User: The target is translation initiation factor IF-3 from Clostridia: MIIIFKELLINEEITASQVRLIGENGEQLGIVSTSEALAKAEDAGLDLVLMSGASVPPVCKILDYGKFKYDAIKKDKEIKKAQKIIETKEIQLSMTIEEYDIAYRIANATKFLQEGNKVKVTLKMRGREQAYVKKGIEIVNDFCARLGEVGTTEKQPEHMGRNIFIIISPKKTK

The starting design is a 74-residue minibinder: EELSLFDYAIIAFEKLGLWDEKELIAKFIKYAYYMTEEFYNKFAKLVKEGKYEEAIKLLREQLKYYEELEKRNQ

Here is the predicted structure of the unmutated complex.
Amino acid sequence: MIIIFKELLINEEITASQVRLIGENGEQLGIVSTSEALAKAEDAGLDLVLMSGASVPPVCKILDYGKFKYDAIKKDKEIKKAQKIIETKEIQLSMTIEEYDIAYRIANATKFLQEGNKVKVTLKMRGREQAYVKKGIEIVNDFCARLGEVGTTEKQPEHMGRNIFIIISPKKTK
Amino acid sequence: EELSLFDYAIIAFEKLGLWDEKELIAKFIKYAYYMTEEFYNKFAKLVKEGKYEEAIKLLREQLKYYEELEKRNQ
Repeated sequence: MIIIFKELLINEEITASQVRLIGENGEQLGIVSTSEALAKAEDAGLDLVLMSGASVPPVCKILDYGKFKYDAIKKDKEIKKAQKIIETKEIQLSMTIEEYDIAYRIANATKFLQEGNKVKVTLKMRGREQAYVKKGIEIVNDFCARLGEVGTTEKQPEHMGRNIFIIISPKKTK
Repeated sequence: EELSLFDYAIIAFEKLGLWDEKELIAKFIKYAYYMTEEFYNKFAKLVKEGKYEEAIKLLREQLKYYEELEKRNQ
């Protein structure tokens, strides 16, 4: 059994005298005797499940434990992928970037967006390049346009100091 | 023995007085089996360090993510 989820005690396995009871729909029913909690679960045709013994009193919930475990076991690729923590990946551009460098960075950005990550595109201006902010914005906009099939933006590029940047979010696709 | 994800979440709920947060509790229980070992390690660390608000913020973000994903698959 993995550390984040252990097999839970149910029904008669629960030895505490009192429990905090959570109803089927998540409502707090207060602190009751375990026998009262068992009766309520039985009347509903469900189980009394010990969610945690770490508190005083322990916390129990009324639910169908078999269905609860079945739903947890019933997984597919989309749900397993949802367990990833979403990251923001950074891609840097320059005022002098050439087409072959753009293509390489587009491929990387496409991969990051397809994996469900956000992409932060940052163009760094050096020295006198800071006089050409409009050109820098055009470079960033062109880069974003090339990613239009896999990513979306809600804001225009932001100029801050020597940087022009934008965040691209992955598109929702079938 | 080592505390479960349920144990750490319940500690945080108690410390922050979140027992009236019916929807949060229902969503946590619904999606508990989907939580990863990576999430557990981060969440447990925050609770052990007494950073209960940060722990619950992480939990709410993760629950919202699973909820949105499930809606797309319906």

Where does it sit?

Model: Its first two helices lie against target strands bearing Ile22, Met51 and Val59, and the following loop meets a target helix bearing Phe68, Ala72 and Ile79. All structures and binding outcomes here are computed predictions, not measurements.

User: Take that binder as the baseline. Does mutating its Tyr33 to Val undermine what it does well?

Model: No, it is predicted to keep pace, and the baseline stays. Tyr33, in a loop, touches target Phe5, Phe68 and Ala72. The variant cannot be placed reliably, so contacts don't explain the tie.

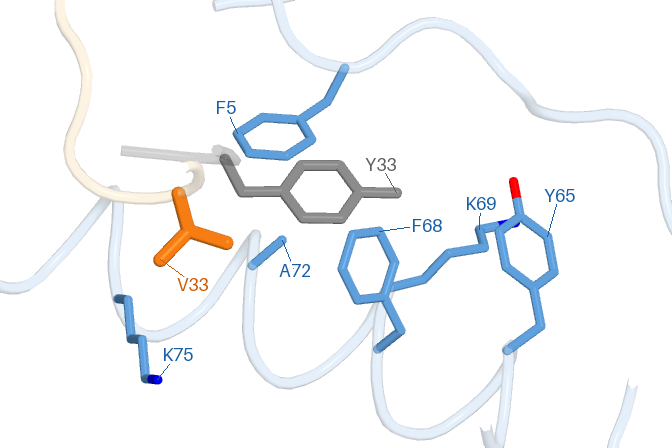
Tyr33 to Val, with the old side chain gray, the new one orange, and target residues including Phe5, Phe68 and Ala72 blue. These views use one predicted model apiece and draw its polar contacts as dashes; the discussion ignores those that don't recur across predictions.

User: How do Tyr65 to Phe and Arg72 to Ala together change binding?

Model: They erode predicted binding. These helix 4 residues originally meet target Ile86 and Lys172, respectively. The variant's placement is uncertain, and neither mutation can be blamed alone.

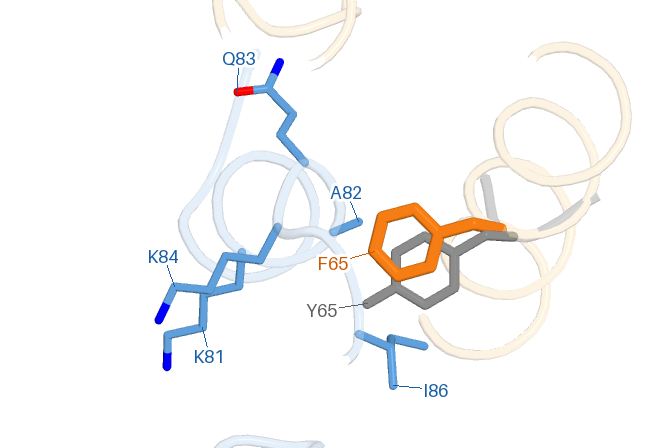
Tyr65 to Phe, overlaid on the baseline's pose, near target Gln83 and Ile86.

User: Is the effect of Ala26 to Asn on affinity positive, negative or null?

Model: Positive in the prediction, making this the baseline. In helix 2, alanine only grazes target Asn25 and Gly26. Asparagine's longer, polar side chain hydrogen-bonds to the backbone of that Asn25, and binder Asp20 gains a hydrogen bond to target Gln28. Both probably help secure this target loop.

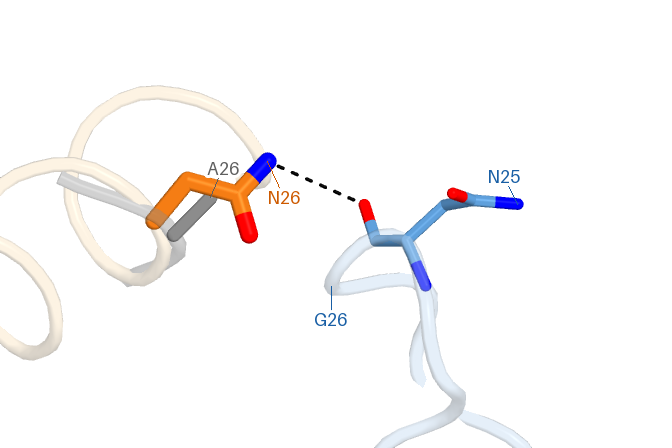
Ala26 to Asn beside target Asn25 and Gly26.

User: Does Tyr34 to Ser undermine the new baseline?

Model: No, it builds on it with a large predicted gain and is carried forward. This loop position trades target Lys75 for Ile79. Binder Lys30 and Tyr31 now reach target Lys75, and Tyr31 also meets Ile79, though binder Ile25 loses target Ile22. The smaller side chain may let its neighbours settle against the target helix.

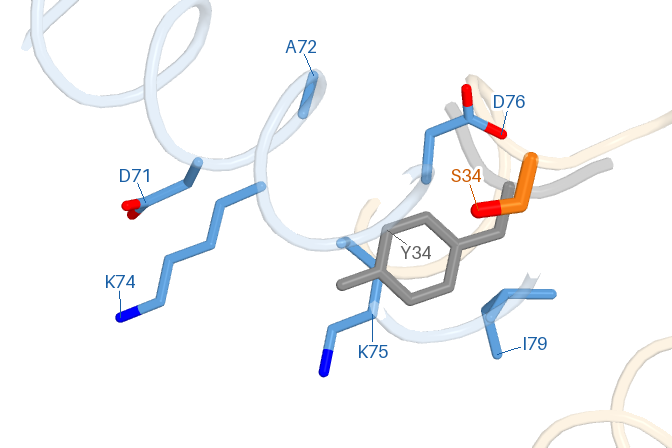
Tyr34 to Ser near target Lys75, Asp76 and Ile79.

User: What does Lys30 to Asp do to binding?

Model: It leaves modelled binding about as is, so lysine stays. In helix 2, Lys30 rests against the similarly charged target Lys75, which aspartate hardly reaches. Relief from repulsion may offset the lost contact.

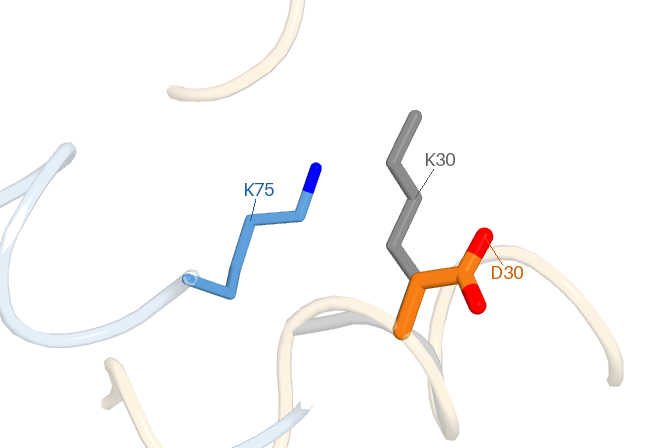
Lys30 to Asp beside target Lys75.

User: Is Tyr33 to Phe positive, negative or null for affinity?

Model: Negative, as computed. The ring keeps target Phe68 and Ala72 and, relative to this baseline, adds Met1 and Phe5. Those contacts don't explain the decline.

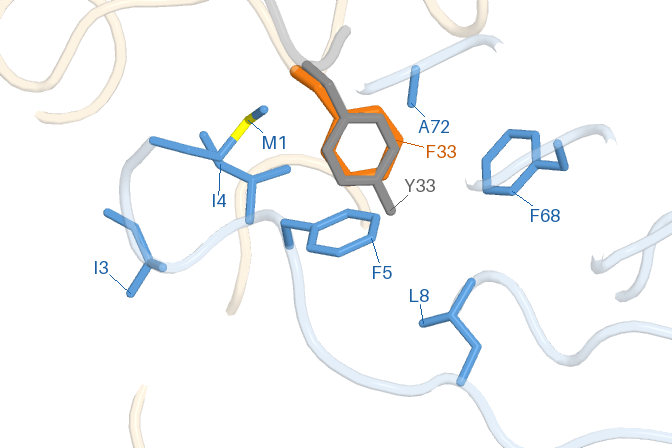
Tyr33 to Phe among target Met1, Phe5, Phe68 and Ala72.

User: Do Phe6 to Met and Arg72 to Glu undercut the baseline?

Model: No, they improve predicted binding, and both are kept. Position 6, in helix 1, touches target Met51 with either side chain. Arg72 only brushes target Ile86, and glutamate finds no lasting partner. This pair alone cannot show which mutation matters.

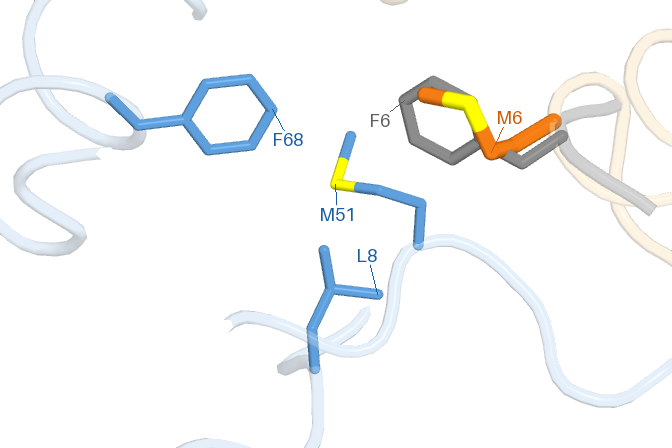
Phe6 to Met near target Leu8, Met51 and Phe68.

User: How does changing Met6 back to Phe affect binding?

Model: It weakens predicted binding. Glu72 remains, so this isolates a benefit from Met6, which stays. Both side chains contact target Met51, and the reversal even adds contact between binder Tyr40 and target Ile4. Flexible methionine may simply fit better than a rigid ring.

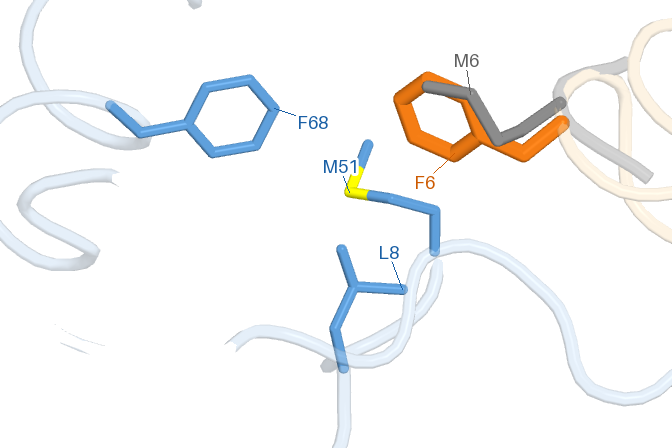
Met6 to Phe near target Leu8, Met51 and Phe68.

User: On this baseline, is Tyr33 to Phe positive, negative or null?

Model: Negative again in the prediction. Both rings meet target Phe5, Phe68 and Ala72, but binder Ile11 loses target Ala54, and binder Asp20 loses its hydrogen bond to target Gln28. The binder may shift, although valine's earlier tie argues against a strict need for the hydroxyl.

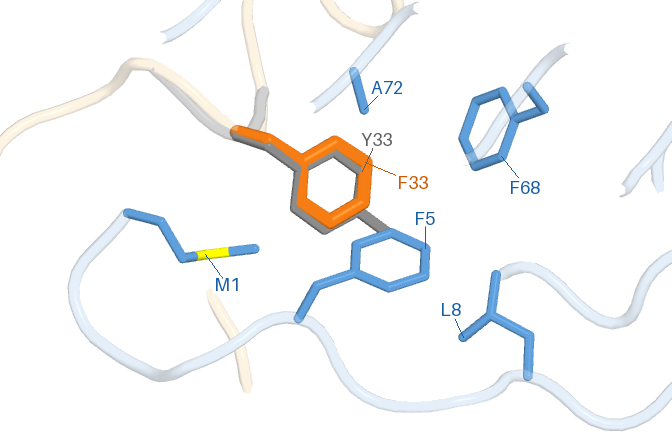
Tyr33 to Phe beside target Phe5, Phe68 and Ala72.

User: Does Trp19 to Glu undermine the interface?

Model: Yes, predicted binding falls sharply. From its loop, tryptophan spans target Arg20, Ile22, Gln28 and Val59, while the glutamate variant has no dependable placement. A smaller, charged side chain probably cannot replace that broad ring on a partly nonpolar surface.

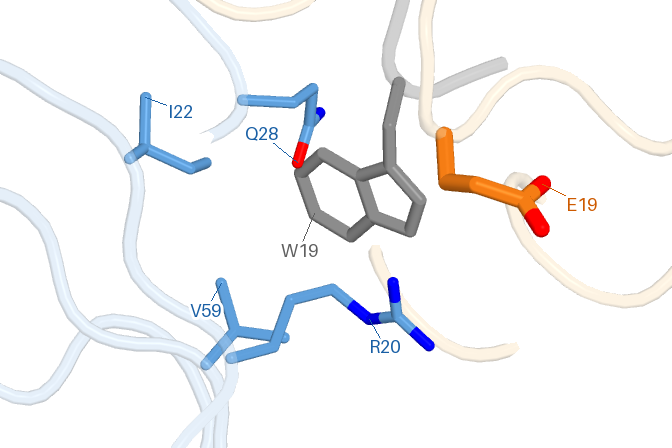
Trp19 to Glu with target Arg20, Ile22, Gln28 and Val59.

User: Briefly, how do Tyr65 to Gln and Glu70 to Tyr change binding?

Model: They are expected to erode it. In helix 4, position 65 loses its hydrogen bond to target Gln83. Tyr70 touches target Lys75 and Glu78 and avoids glutamate's repulsion from the latter, but gives up the Lys75 salt bridge and contact with target Ile79. Binder Ile11 and Leu69 also lose contacts, while Tyr40 gains one. The mutations' effects cannot be separated.

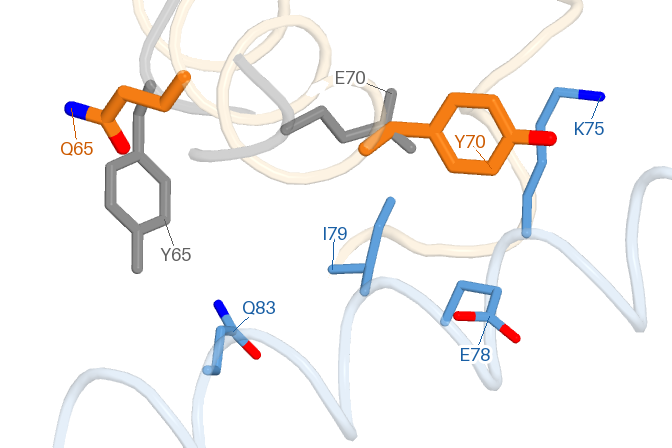
Glu70 to Tyr and Tyr65 to Gln with target Lys75, Glu78, Ile79 and Gln83.

User: Which way, if any, does Leu69 to Arg move affinity?

Model: Strongly downward, by prediction. Leucine in helix 4 nestles against target Ile79, Ala82 and Gln83. Arginine instead hydrogen-bonds to that Ala82's backbone, and binder Ile11, Glu70 and Asn73 lose contacts. The new bond apparently cannot repay the lost nonpolar packing.

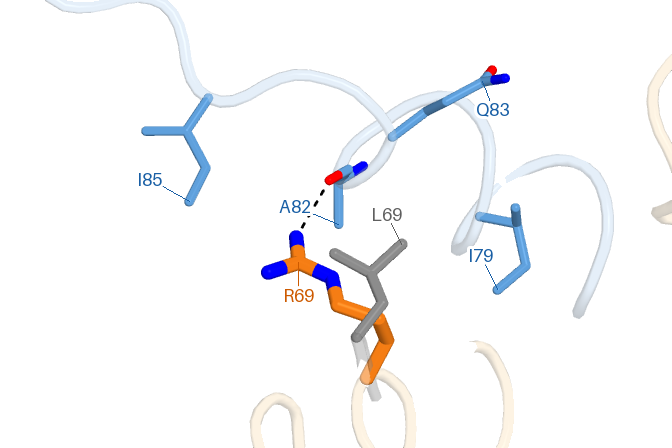
Leu69 to Arg near target Ile79, Ala82 and Gln83.

User: Does Glu37 to Arg set the baseline back?

Model: No, it keeps pace in the prediction, and Glu37 stays. This helix 3 position exchanges contact with target Met1 for a glancing touch on Ile2, so its charge seems to matter little.

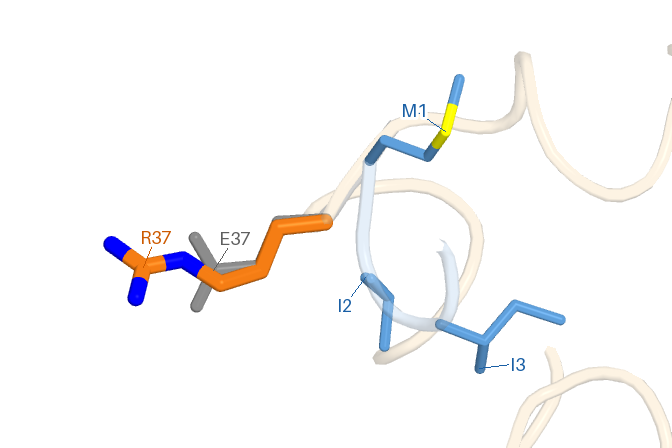
Glu37 to Arg beside target Met1, Ile2 and Ile3.

User: What happens to binding with Tyr33 to Met and Thr36 to Glu?

Model: It is predicted to weaken. Methionine keeps target Phe5 and Ala72 and adds Ile73 and Asp76, but loses Phe68. Loop position 36 goes from skimming target Ile3 to a salt bridge with target Lys80. Either mutation could be responsible.

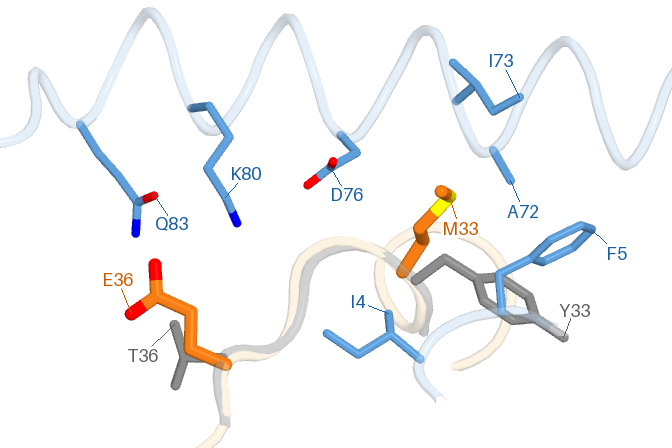
Tyr33 to Met and Thr36 to Glu near target Phe5, Ala72, Asp76 and Lys80.

User: Is the effect of Ile29 to Ser positive, negative or null?

Model: Strongly negative, as modelled. From helix 2, isoleucine contacts target Met51, Lys61 and Phe68. Serine scarcely reaches that Lys61, and binder Leu69 loses target Ile79. A small polar group probably leaves this largely hydrophobic patch unfilled.

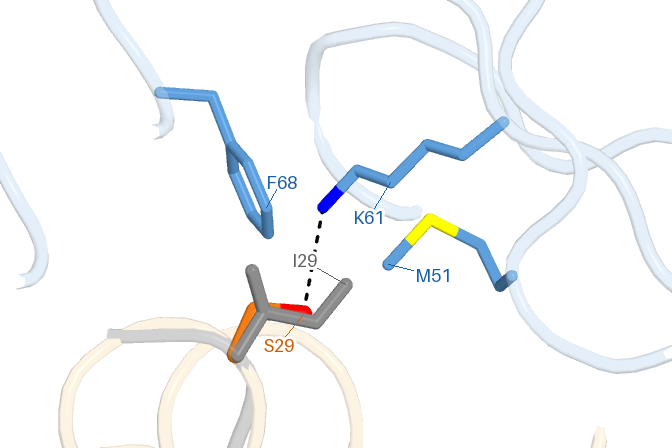
Ile29 to Ser with target Met51, Lys61 and Phe68.

User: Do Asp20 to Tyr and Leu69 to Ile undermine the baseline?

Model: Yes, with a large predicted loss. Loop position 20 still touches target Gln28 but loses the hydrogen bond. Isoleucine retains leucine's target partners, while binder Ile11 loses target Ala54. The missing bond or the altered branching could matter, but neither is isolated.

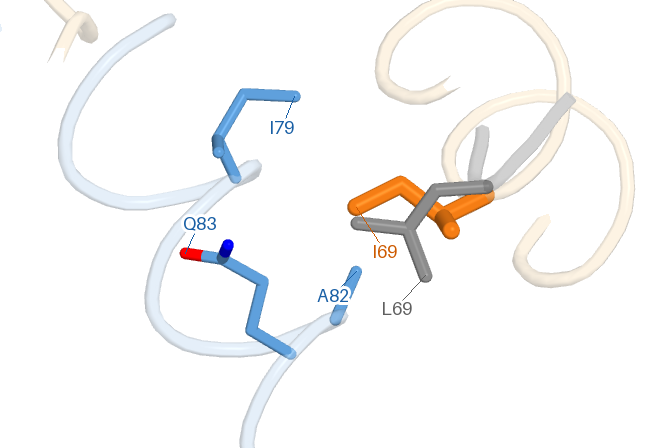
Leu69 to Ile against target Ile79, Ala82 and Gln83.

User: How do Ile10 to Glu and Tyr65 to Met alter binding?

Model: They greatly erode predicted binding. In the baseline, Ile10 in helix 1 covers target Met51, Ser52 and Val59, and binder Tyr65 hydrogen-bonds to target Gln83. The variant's position is unresolved. Burying a charge at position 10 is plausibly costly, but both mutations may contribute.

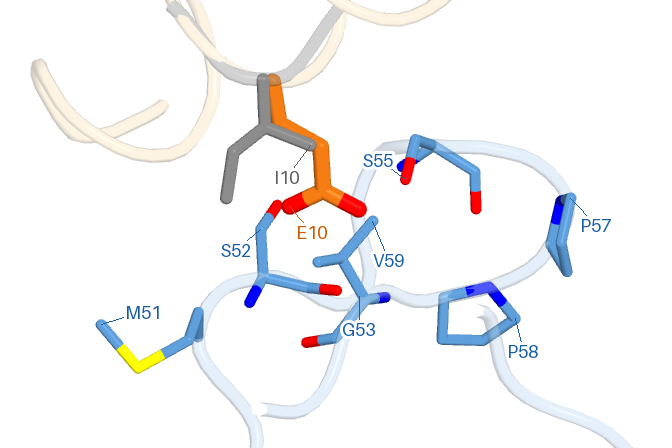
Ile10 to Glu, overlaid on the baseline's pose, near target Met51, Ser52 and Val59.

User: Which design ranks best overall?

Model: The one combining Phe6 to Met, Ala26 to Asn, Tyr34 to Ser and Arg72 to Glu. Its predicted binding is far better than the start's, and its interface is modelled with confidence.

Its sequence is: EELSLMDYAIIAFEKLGLWDEKELINKFIKYAYSMTEEFYNKFAKLVKEGKYEEAIKLLREQLKYYEELEKENQ

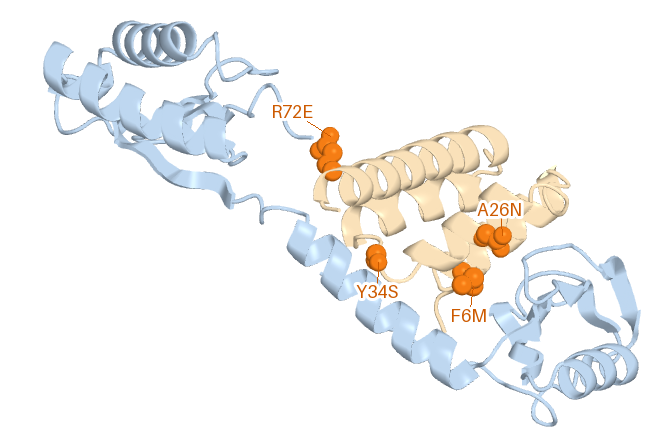
The whole final complex, with the target pale blue, the binder pale orange, and side chains that differ from the start as orange spheres.

User: What does this target want from a binder?

Model: The predictions favor hydrophobic cover for the target's strands: flexible Met6, broad aromatic Trp19, aliphatic Ile29 and probably Ile10. Along the target helix, they favor a small serine at binder position 34 and leucine at 69. At 33, tyrosine beats phenylalanine, though valine ties on the starting design.

Around that core, they favor binder Asn26 hydrogen-bonding to the target backbone. Binder Asp20, Tyr65 and Glu70 pair with target Gln28, Gln83 and Lys75, respectively, and look worth keeping, though the evidence comes from double mutations. Binder positions 30 and 37 tolerate charge reversal, and Glu72 has no demonstrated benefit of its own.

The predictions argue against bulky rings at binder positions 6 and 34, and against charged or small polar replacements at 19, 29, 69 and probably 10, even where the replacement offers a new hydrogen bond.